Mutating a nanobody against a Streptococcus suis phage protein

The target is a phage protein from Streptococcus suis: MKVLLYIVNALRRLNDRFEAKIEARNQYFKEVMKEFGELYDRGRAGELKLPENTLTKFAKTRNIKQVEKLNHQIKEMNGL

The starting nanobody, numbered sequentially like the target: EVQLVESGGGLVQAGGSLRLSCVASGITISSNWMAWYRQPPGNERDWVATIYRGTTFYADSVKGRFTVSRDNAKNTLYLQMNSLEPEDTATYYCWDYNNDIWGQGTLVTVSS

Predicted structure:
Amino acid sequence: MKVLLYIVNALRRLNDRFEAKIEARNQYFKEVMKEFGELYDRGRAGELKLPENTLTKFAKTRNIKQVEKLNHQIKEMNGL
Amino acid sequence: EVQLVESGGGLVQAGGSLRLSCVASGITISSNWMAWYRQPPGNERDWVATIYRGTTFYADSVKGRFTVSRDNAKNTLYLQMNSLEPEDTATYYCWDYNNDIWGQGTLVTVSS
């Protein structure tokens, strides 16, 4: 019985770490997309410059890190 | 509960039209980057179209034939598909970029 309780508690701790990693990844994803939307909106309003191929680059991204790189590129173009 | 539910798929003859719907619940999609993807049988998902506010953007293979739109009052994304070809046969998925949430898909079969 004590060994089983130890195993169950160890599995619970592992599950909690997994859930925390999922939540952190989800938050990171939302923050990157929020920033991309804000940069794009400012570019459309004439407040900053966007790369000519911004939407093409966005459409070709395969993961959120590539969107983050696009955000970085836009910010560097504009001295941000 | 947060979900996207696609509907409107079915069997259609080449040259025909269909309108797909994607109803969102538990989230508001009006200010989000939203997309349609499709997965042909035995293949990977391919991007079809994206909408963000008043901007729409399409894959080359569907330009001029497909139109993405949304109805904010109904919290619904649409894909109008015209001049359908057998190569458009696929399961169609809507995706909310901002929340990284996919719908279950709706099957479109285009017969020659």

All structures and binding changes here are computed predictions, not measurements.

1. Binder Thr55, in CDR2, hydrogen-bonds to target Tyr40, and binder Tyr97, in CDR3, rests against target Met33 and Phe58. Would Thr55Met with Tyr97Trp mature affinity? No, predicted affinity erodes sharply, and the starting design remains the parent. No reliable bound arrangement emerges. Losing the threonine hydroxyl or adding tryptophan's bulk could be responsible, but the mutations cannot be separated.

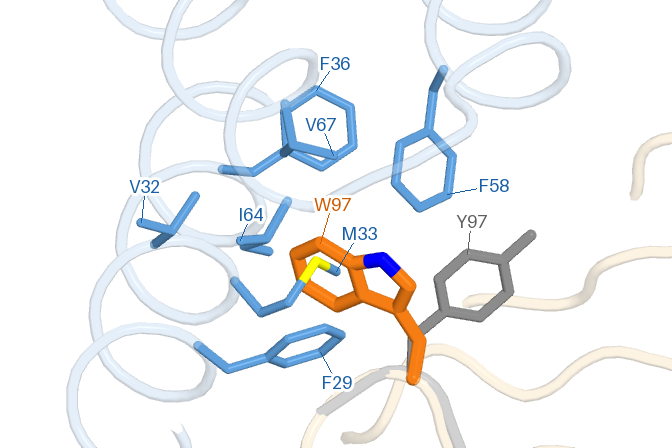
Tyr97Trp laid onto the parent's pose, with the old side chain gray, the new one orange and target residues, including Met33 and Phe58, blue. Only one of the repeated predictions is pictured each time, with dashes for its possible hydrogen bonds; the description keeps to bonds found in a majority of the models.

2. Binder Trp33, in CDR1, lies across target Met33, Phe36, Tyr40, Leu55 and Phe58. Would Trp33Val make the binder better? Probably not; it looks far worse, and tryptophan stays. The variant cannot be placed on the target with confidence, perhaps because valine is too small to cover this broad hydrophobic patch.

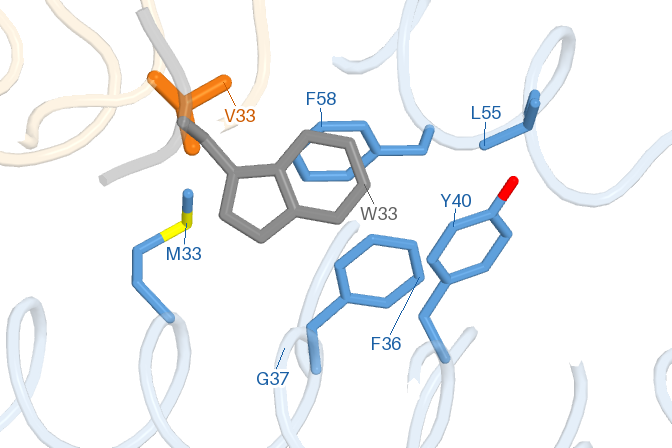
Trp33Val beside target Met33, Phe36, Tyr40, Leu55 and Phe58.

3. Does Tyr97Asn, replacing the binder's ring against target Met33 and Phe58, weaken or strengthen the grip? It greatly weakens the predicted grip, so the parent stands. Again there is no dependable structure to inspect, but a short polar amide plausibly lacks the reach and nonpolar surface to cover those side chains.

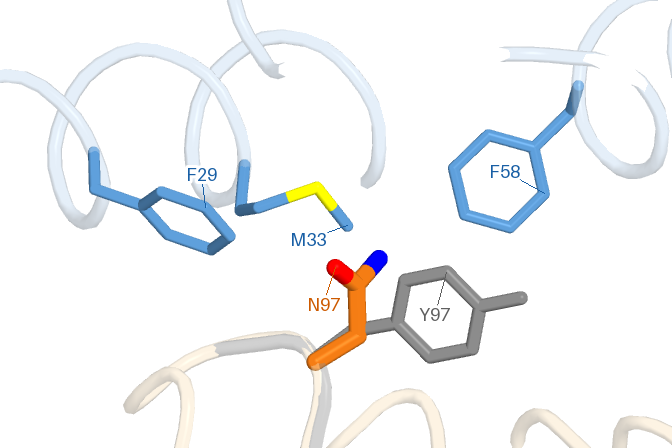
Tyr97Asn laid onto the parent's pose, near target Phe29, Met33 and Phe58.

4. Binder Phe57, in CDR2, touches target Leu55 and Ala59. How should Phe57Ala rank against the parent? Above it in predicted binding, and it becomes the new parent. Alanine still meets target Leu55, while binder framework residues Tyr37 and Trp47 gain contact with target Arg62 and Lys60, respectively. Removing the ring may let the framework settle closer, even though binder Arg45 now approaches the similarly charged target Arg62.

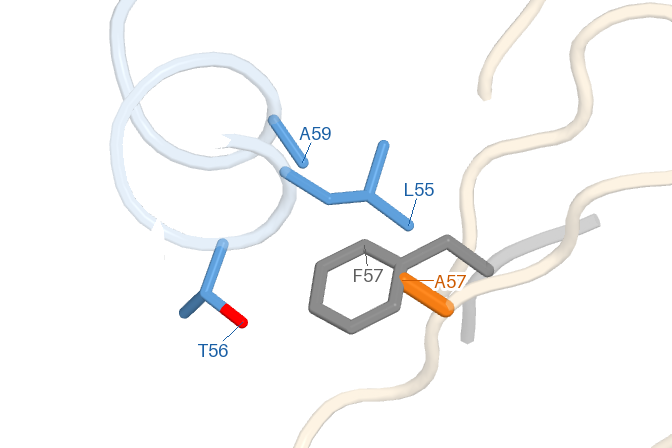
Phe57Ala with target Leu55, Thr56 and Ala59.

5. In this parent, binder Tyr97 touches target Met33 and Phe58 and also hydrogen-bonds to the backbone of target Ala59. If we swap in Tyr97Phe, does the binder hold on any differently? Yes, it is predicted to lose much of its hold, and the mutation is dropped. No convincing complex is found. Only the hydroxyl has gone, which suggests that its backbone bond matters in this particular parent.

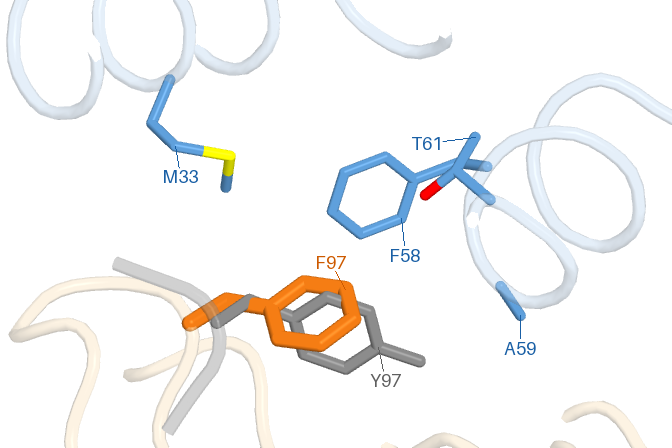
Tyr97Phe near target Met33, Phe58, Ala59 and Thr61.

6. Would Tyr97Arg, replacing that same ring and its bond to target Ala59, count as affinity maturation? Yes, predicted affinity rises greatly, and this variant becomes the parent. Arginine keeps the contacts with target Met33 and Phe58 and hydrogen-bonds to the backbone of target Phe58 and Thr61, while binder Thr50 leaves target Ala59. Arginine's long stem probably supplies the packing while its tip reaches backbone oxygens.

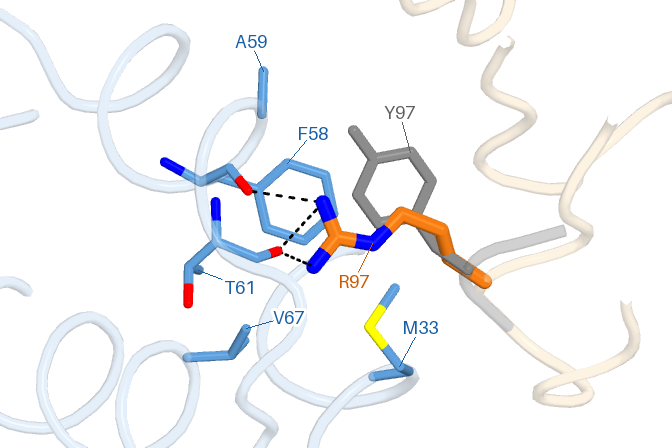
Tyr97Arg among target Met33, Phe58, Ala59, Thr61 and Val67.

7. Binder Trp33 covers the hydrophobic patch, and binder Arg97 bonds to the target backbone at Phe58 and Thr61. Would Trp33Phe with Arg97His improve the binder? Probably not; predicted binding looks unchanged, and the parent is kept. Phenylalanine covers most of the patch, trading target Met33 for Gly37. Histidine touches target Met33 and Phe58 without the backbone bonds. Binder Trp47 and Thr50 pick up target Thr56 and Ala59, respectively, so gains may offset losses.

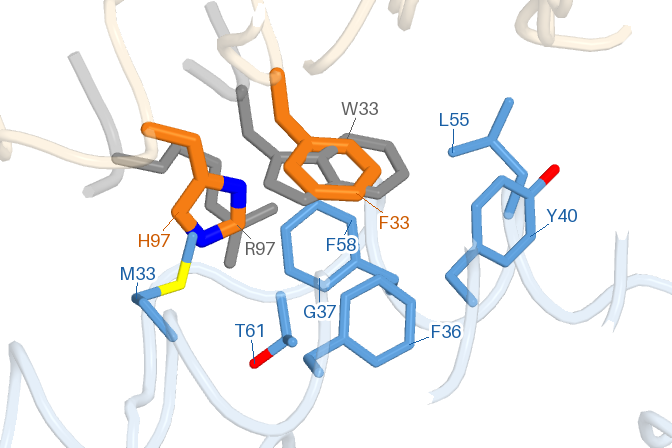
Trp33Phe and Arg97His with target Met33, Phe36, Gly37, Tyr40, Leu55, Phe58 and Thr61.

8. Does Trp33Leu, at the binder position spanning target Met33, Phe36, Tyr40, Leu55 and Phe58, tighten or loosen the grip? It loosens the modelled grip severely and is set aside. Leucine reaches only target Phe58 and Ala59, and binder Tyr52 loses its hydrogen bond to target Asp41. Taken with valine, this suggests that hydrophobicity alone is insufficient and the patch prefers a broad, flat ring.

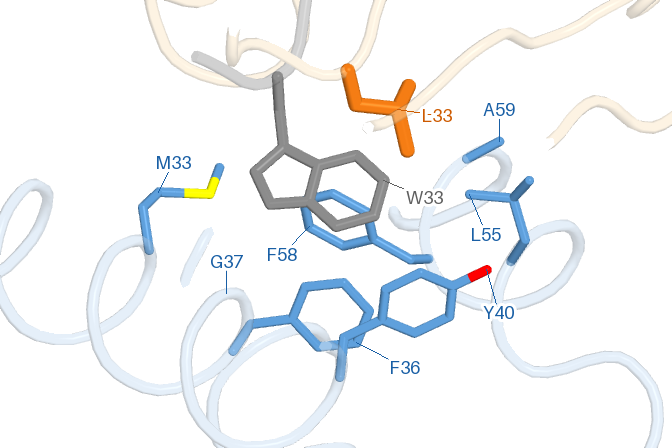
Trp33Leu near target Phe36, Tyr40, Leu55, Phe58 and Ala59.

9. Binder Asp100, in CDR3, forms a salt bridge with target Arg25 and touches target Phe29, while binder Trp33 still occupies its patch. Where should Trp33Phe with Asp100Arg rank? Above the parent in predicted binding, and both mutations are carried forward. Binder Phe33 meets target Phe36, Gly37, Leu55 and Phe58. Binder Arg100 stays against target Phe29 and exchanges the salt bridge for a hydrogen bond to target Asn26. Elsewhere, binder Thr55 bonds to target Tyr40, binder Tyr37 lets go of target Ala59 and Arg62, and binder Arg45 moves clear of that arginine. New bonds and reduced repulsion may explain the gain, but neither mutation can be credited alone.

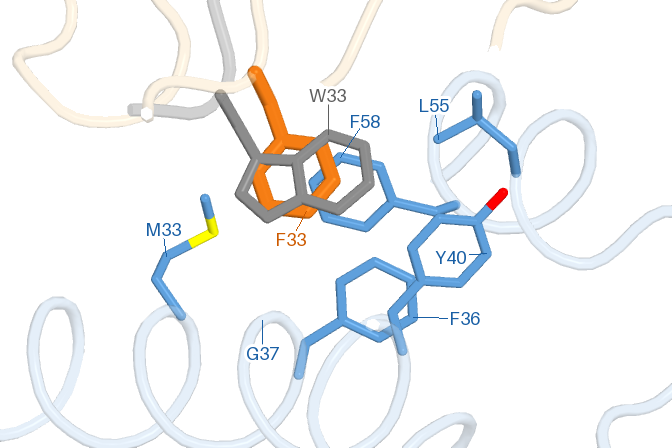
Trp33Phe against target Met33, Phe36, Gly37, Tyr40, Leu55 and Phe58.

10. Binder Tyr52, in CDR2, leans on target Tyr40 and Asp41 and hydrogen-bonds to the latter. With Tyr52Ile, does the binder hold on differently? Yes, its predicted hold is far weaker, so tyrosine stays. Isoleucine contacts target Tyr40, Leu55 and Phe58, while binder Phe33 loses target Gly37 and Leu55. The likely costs are an abandoned aspartate and disturbed packing next door.

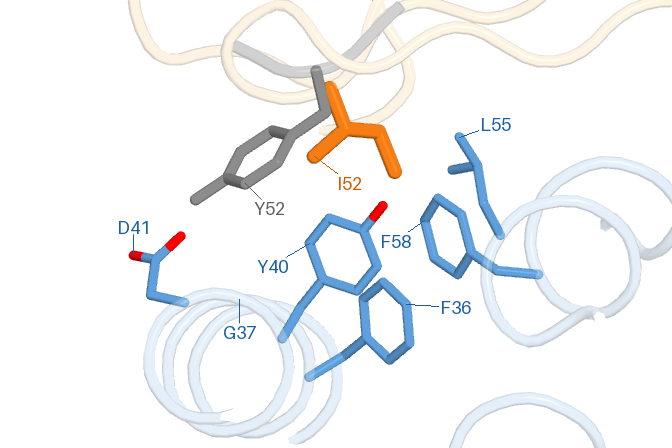
Tyr52Ile with target Tyr40, Asp41, Leu55 and Phe58.

11. Binder Phe33 sits on target Phe36, Gly37, Leu55 and Phe58, and binder Tyr52 bonds to target Asp41. Would Phe33Thr with Tyr52Trp mature affinity? No, computed affinity falls steeply, and neither is kept. Threonine only grazes target Met33 and Phe58. Tryptophan takes over the hydrophobic patch but leaves target Asp41, and binder Thr55 loses target Tyr40. One large ring apparently cannot do the work of both original residues.

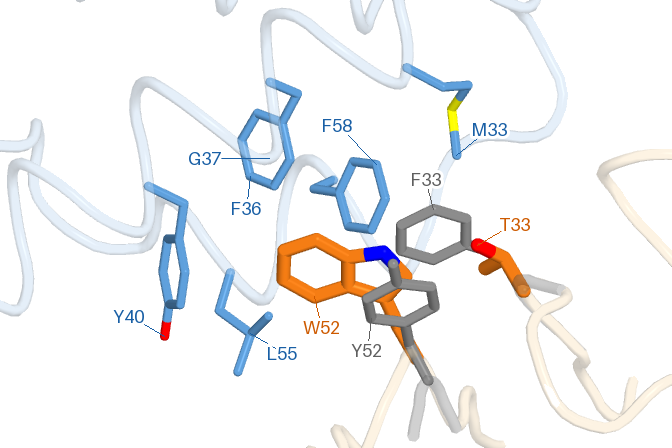
Phe33Thr and Tyr52Trp, with the parent laid onto the new pose, near target Phe36, Tyr40, Leu55 and Phe58.

12. Binder Arg97 lies against target Met33 and Phe58, bonding to the latter's backbone and to target Thr61. Would Arg97Phe make the binder better? Probably not; predicted binding looks about the same, and arginine stays. Phenylalanine touches target Phe58 and Ala59, while binder Phe33 and Tyr52 gain target Tyr40 and Arg44, respectively, perhaps compensating for the lost bonds. Phenylalanine here was very costly in trial 5, so this position's needs seem to depend on the rest of the binder.

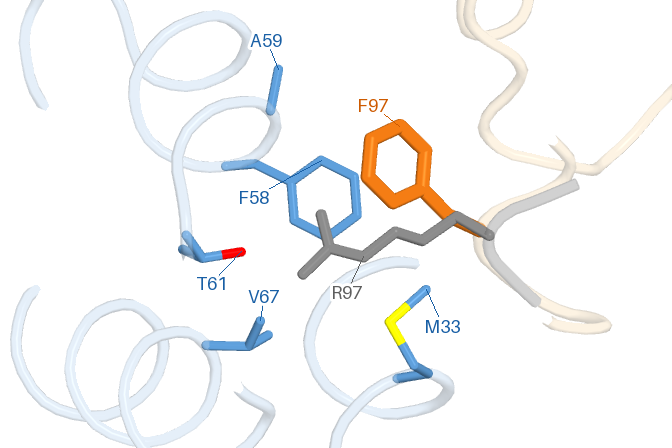
Arg97Phe beside target Met33, Phe58, Ala59 and Thr61.

13. Binder Asn98, in CDR3, only brushes target Phe29 and Met33. Does Asn98Tyr weaken or strengthen the grip? It weakens the predicted grip, and the parent is retained. Tyrosine makes fuller contact, settling against target Lys30 and Met33, so the contacts do not explain the loss.

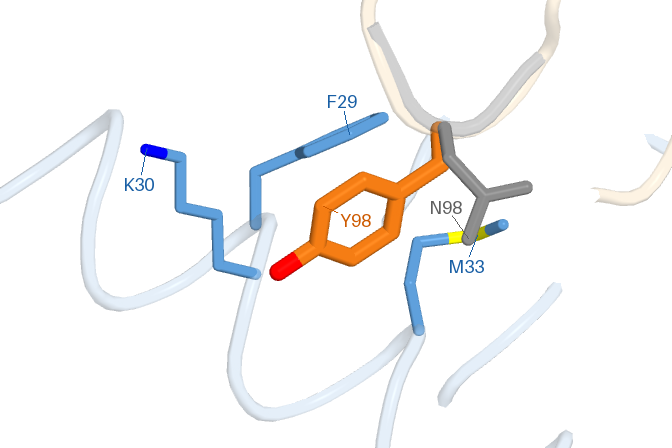
Asn98Tyr with target Phe29, Lys30 and Met33.

14. How should Tyr52Met rank, given that the binder's tyrosine touches target Tyr40 and bonds to target Asp41? Far below the parent in predicted binding, and it is discarded. Methionine hardly reaches the aspartate. Binder Thr55 shifts its hydrogen bond from target Tyr40 to Arg44, and binder Arg97 loses its bond to target Thr61. As with isoleucine, the missing hydrogen-bond donor is a likely cause.

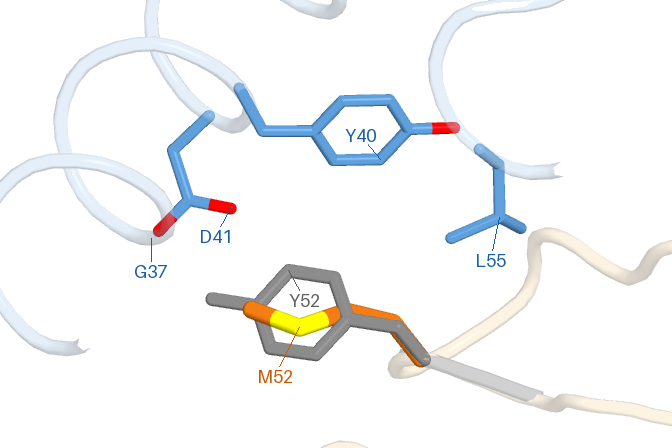
Tyr52Met near target Gly37, Tyr40, Asp41 and Leu55.

15. Binder Arg53, in CDR2, forms a salt bridge with target Asp41 but also lies against positively charged target Arg44. Binder Arg97 engages target Met33, Phe58 and Thr61. If we swap in Arg53Asn and Arg97Tyr, does the hold change? Not really; it is predicted to be much as before, and the parent stays. Asparagine just skims target Asp41, tyrosine meets target Phe58 and Ala59, and binder Thr50 also gains that alanine. Removing an attraction and a repulsion together may balance out, though the paired mutations leave this uncertain.

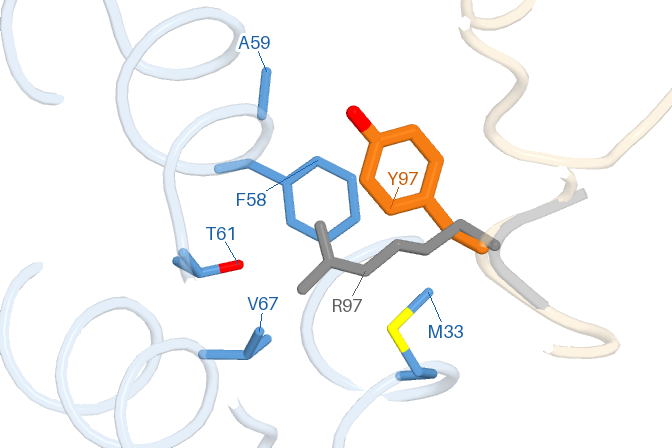
Arg97Tyr among target Met33, Phe58, Ala59 and Thr61.

16. Would Tyr52Arg, replacing the binder's ring on target Tyr40 and its hydroxyl bond to target Asp41, mature affinity? No, predicted affinity stays flat, and tyrosine is kept. Arginine preserves the Tyr40 contact and forms a salt bridge with the aspartate, while binder Phe33 also reaches target Tyr40. Packing combined with a polar bond to that aspartate seems to matter more here than a ring.

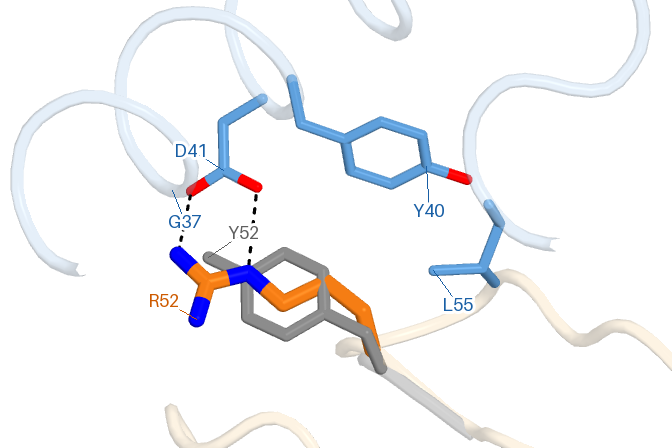
Tyr52Arg beside target Gly37, Tyr40, Asp41 and Leu55.

17. Binder Gly54, in CDR2, makes only glancing contact with target Arg44. Would Gly54Leu make the binder better? Probably not; modelled binding looks unchanged, and glycine remains. Leucine finds no consistent partner on the target, presumably because it points toward solvent.

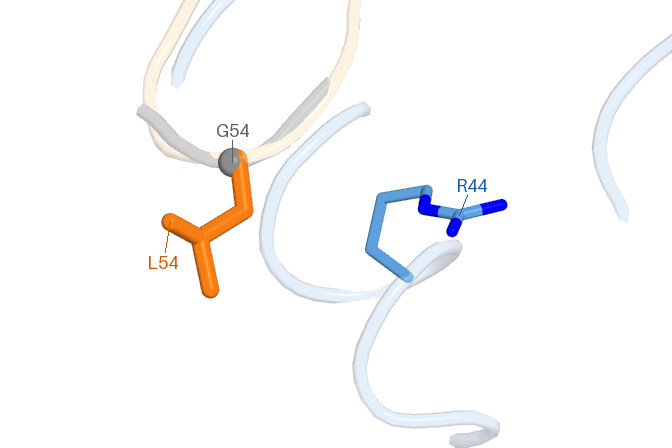
Gly54Leu with target Arg44.

The best design overall comes from trial 9, carries Trp33Phe, Phe57Ala, Tyr97Arg and Asp100Arg, and is predicted to bind far better than the start: EVQLVESGGGLVQAGGSLRLSCVASGITISSNFMAWYRQPPGNERDWVATIYRGTTAYADSVKGRFTVSRDNAKNTLYLQMNSLEPEDTATYYCWDRNNRIWGQGTLVTVSS

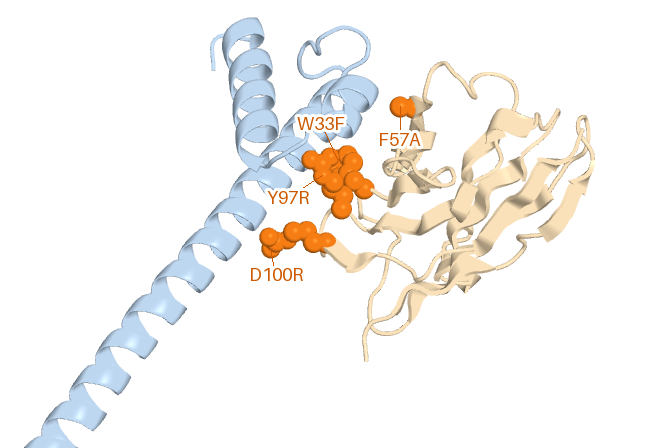
The final complex, with the target pale blue, the binder pale orange and side chains that differ from the start as orange spheres.

What, then, does this target want from a binder? The predictions favor an aromatic ring at binder position 33, over target Phe36, Leu55 and Phe58, and tyrosine or arginine at binder position 52, touching target Tyr40 while bonding to Asp41. They prefer small alanine to phenylalanine at binder position 57, with framework Trp47 lying against target Thr56, Ala59 and Lys60.

At binder position 97 they favor a side chain large enough to rest on target Phe58. Arginine adds hydrogen bonds, although phenylalanine does about as well once binder Phe33 and Arg100 are present. Arg100, beside target Asn26 and Phe29, is supported only together with binder Phe33.

The predictions argue against smaller nonaromatic residues at binder position 33, residues at 52 that abandon target Asp41, asparagine at binder position 97 and tyrosine at 98. Added bulk at binder position 54 brings no expected gain.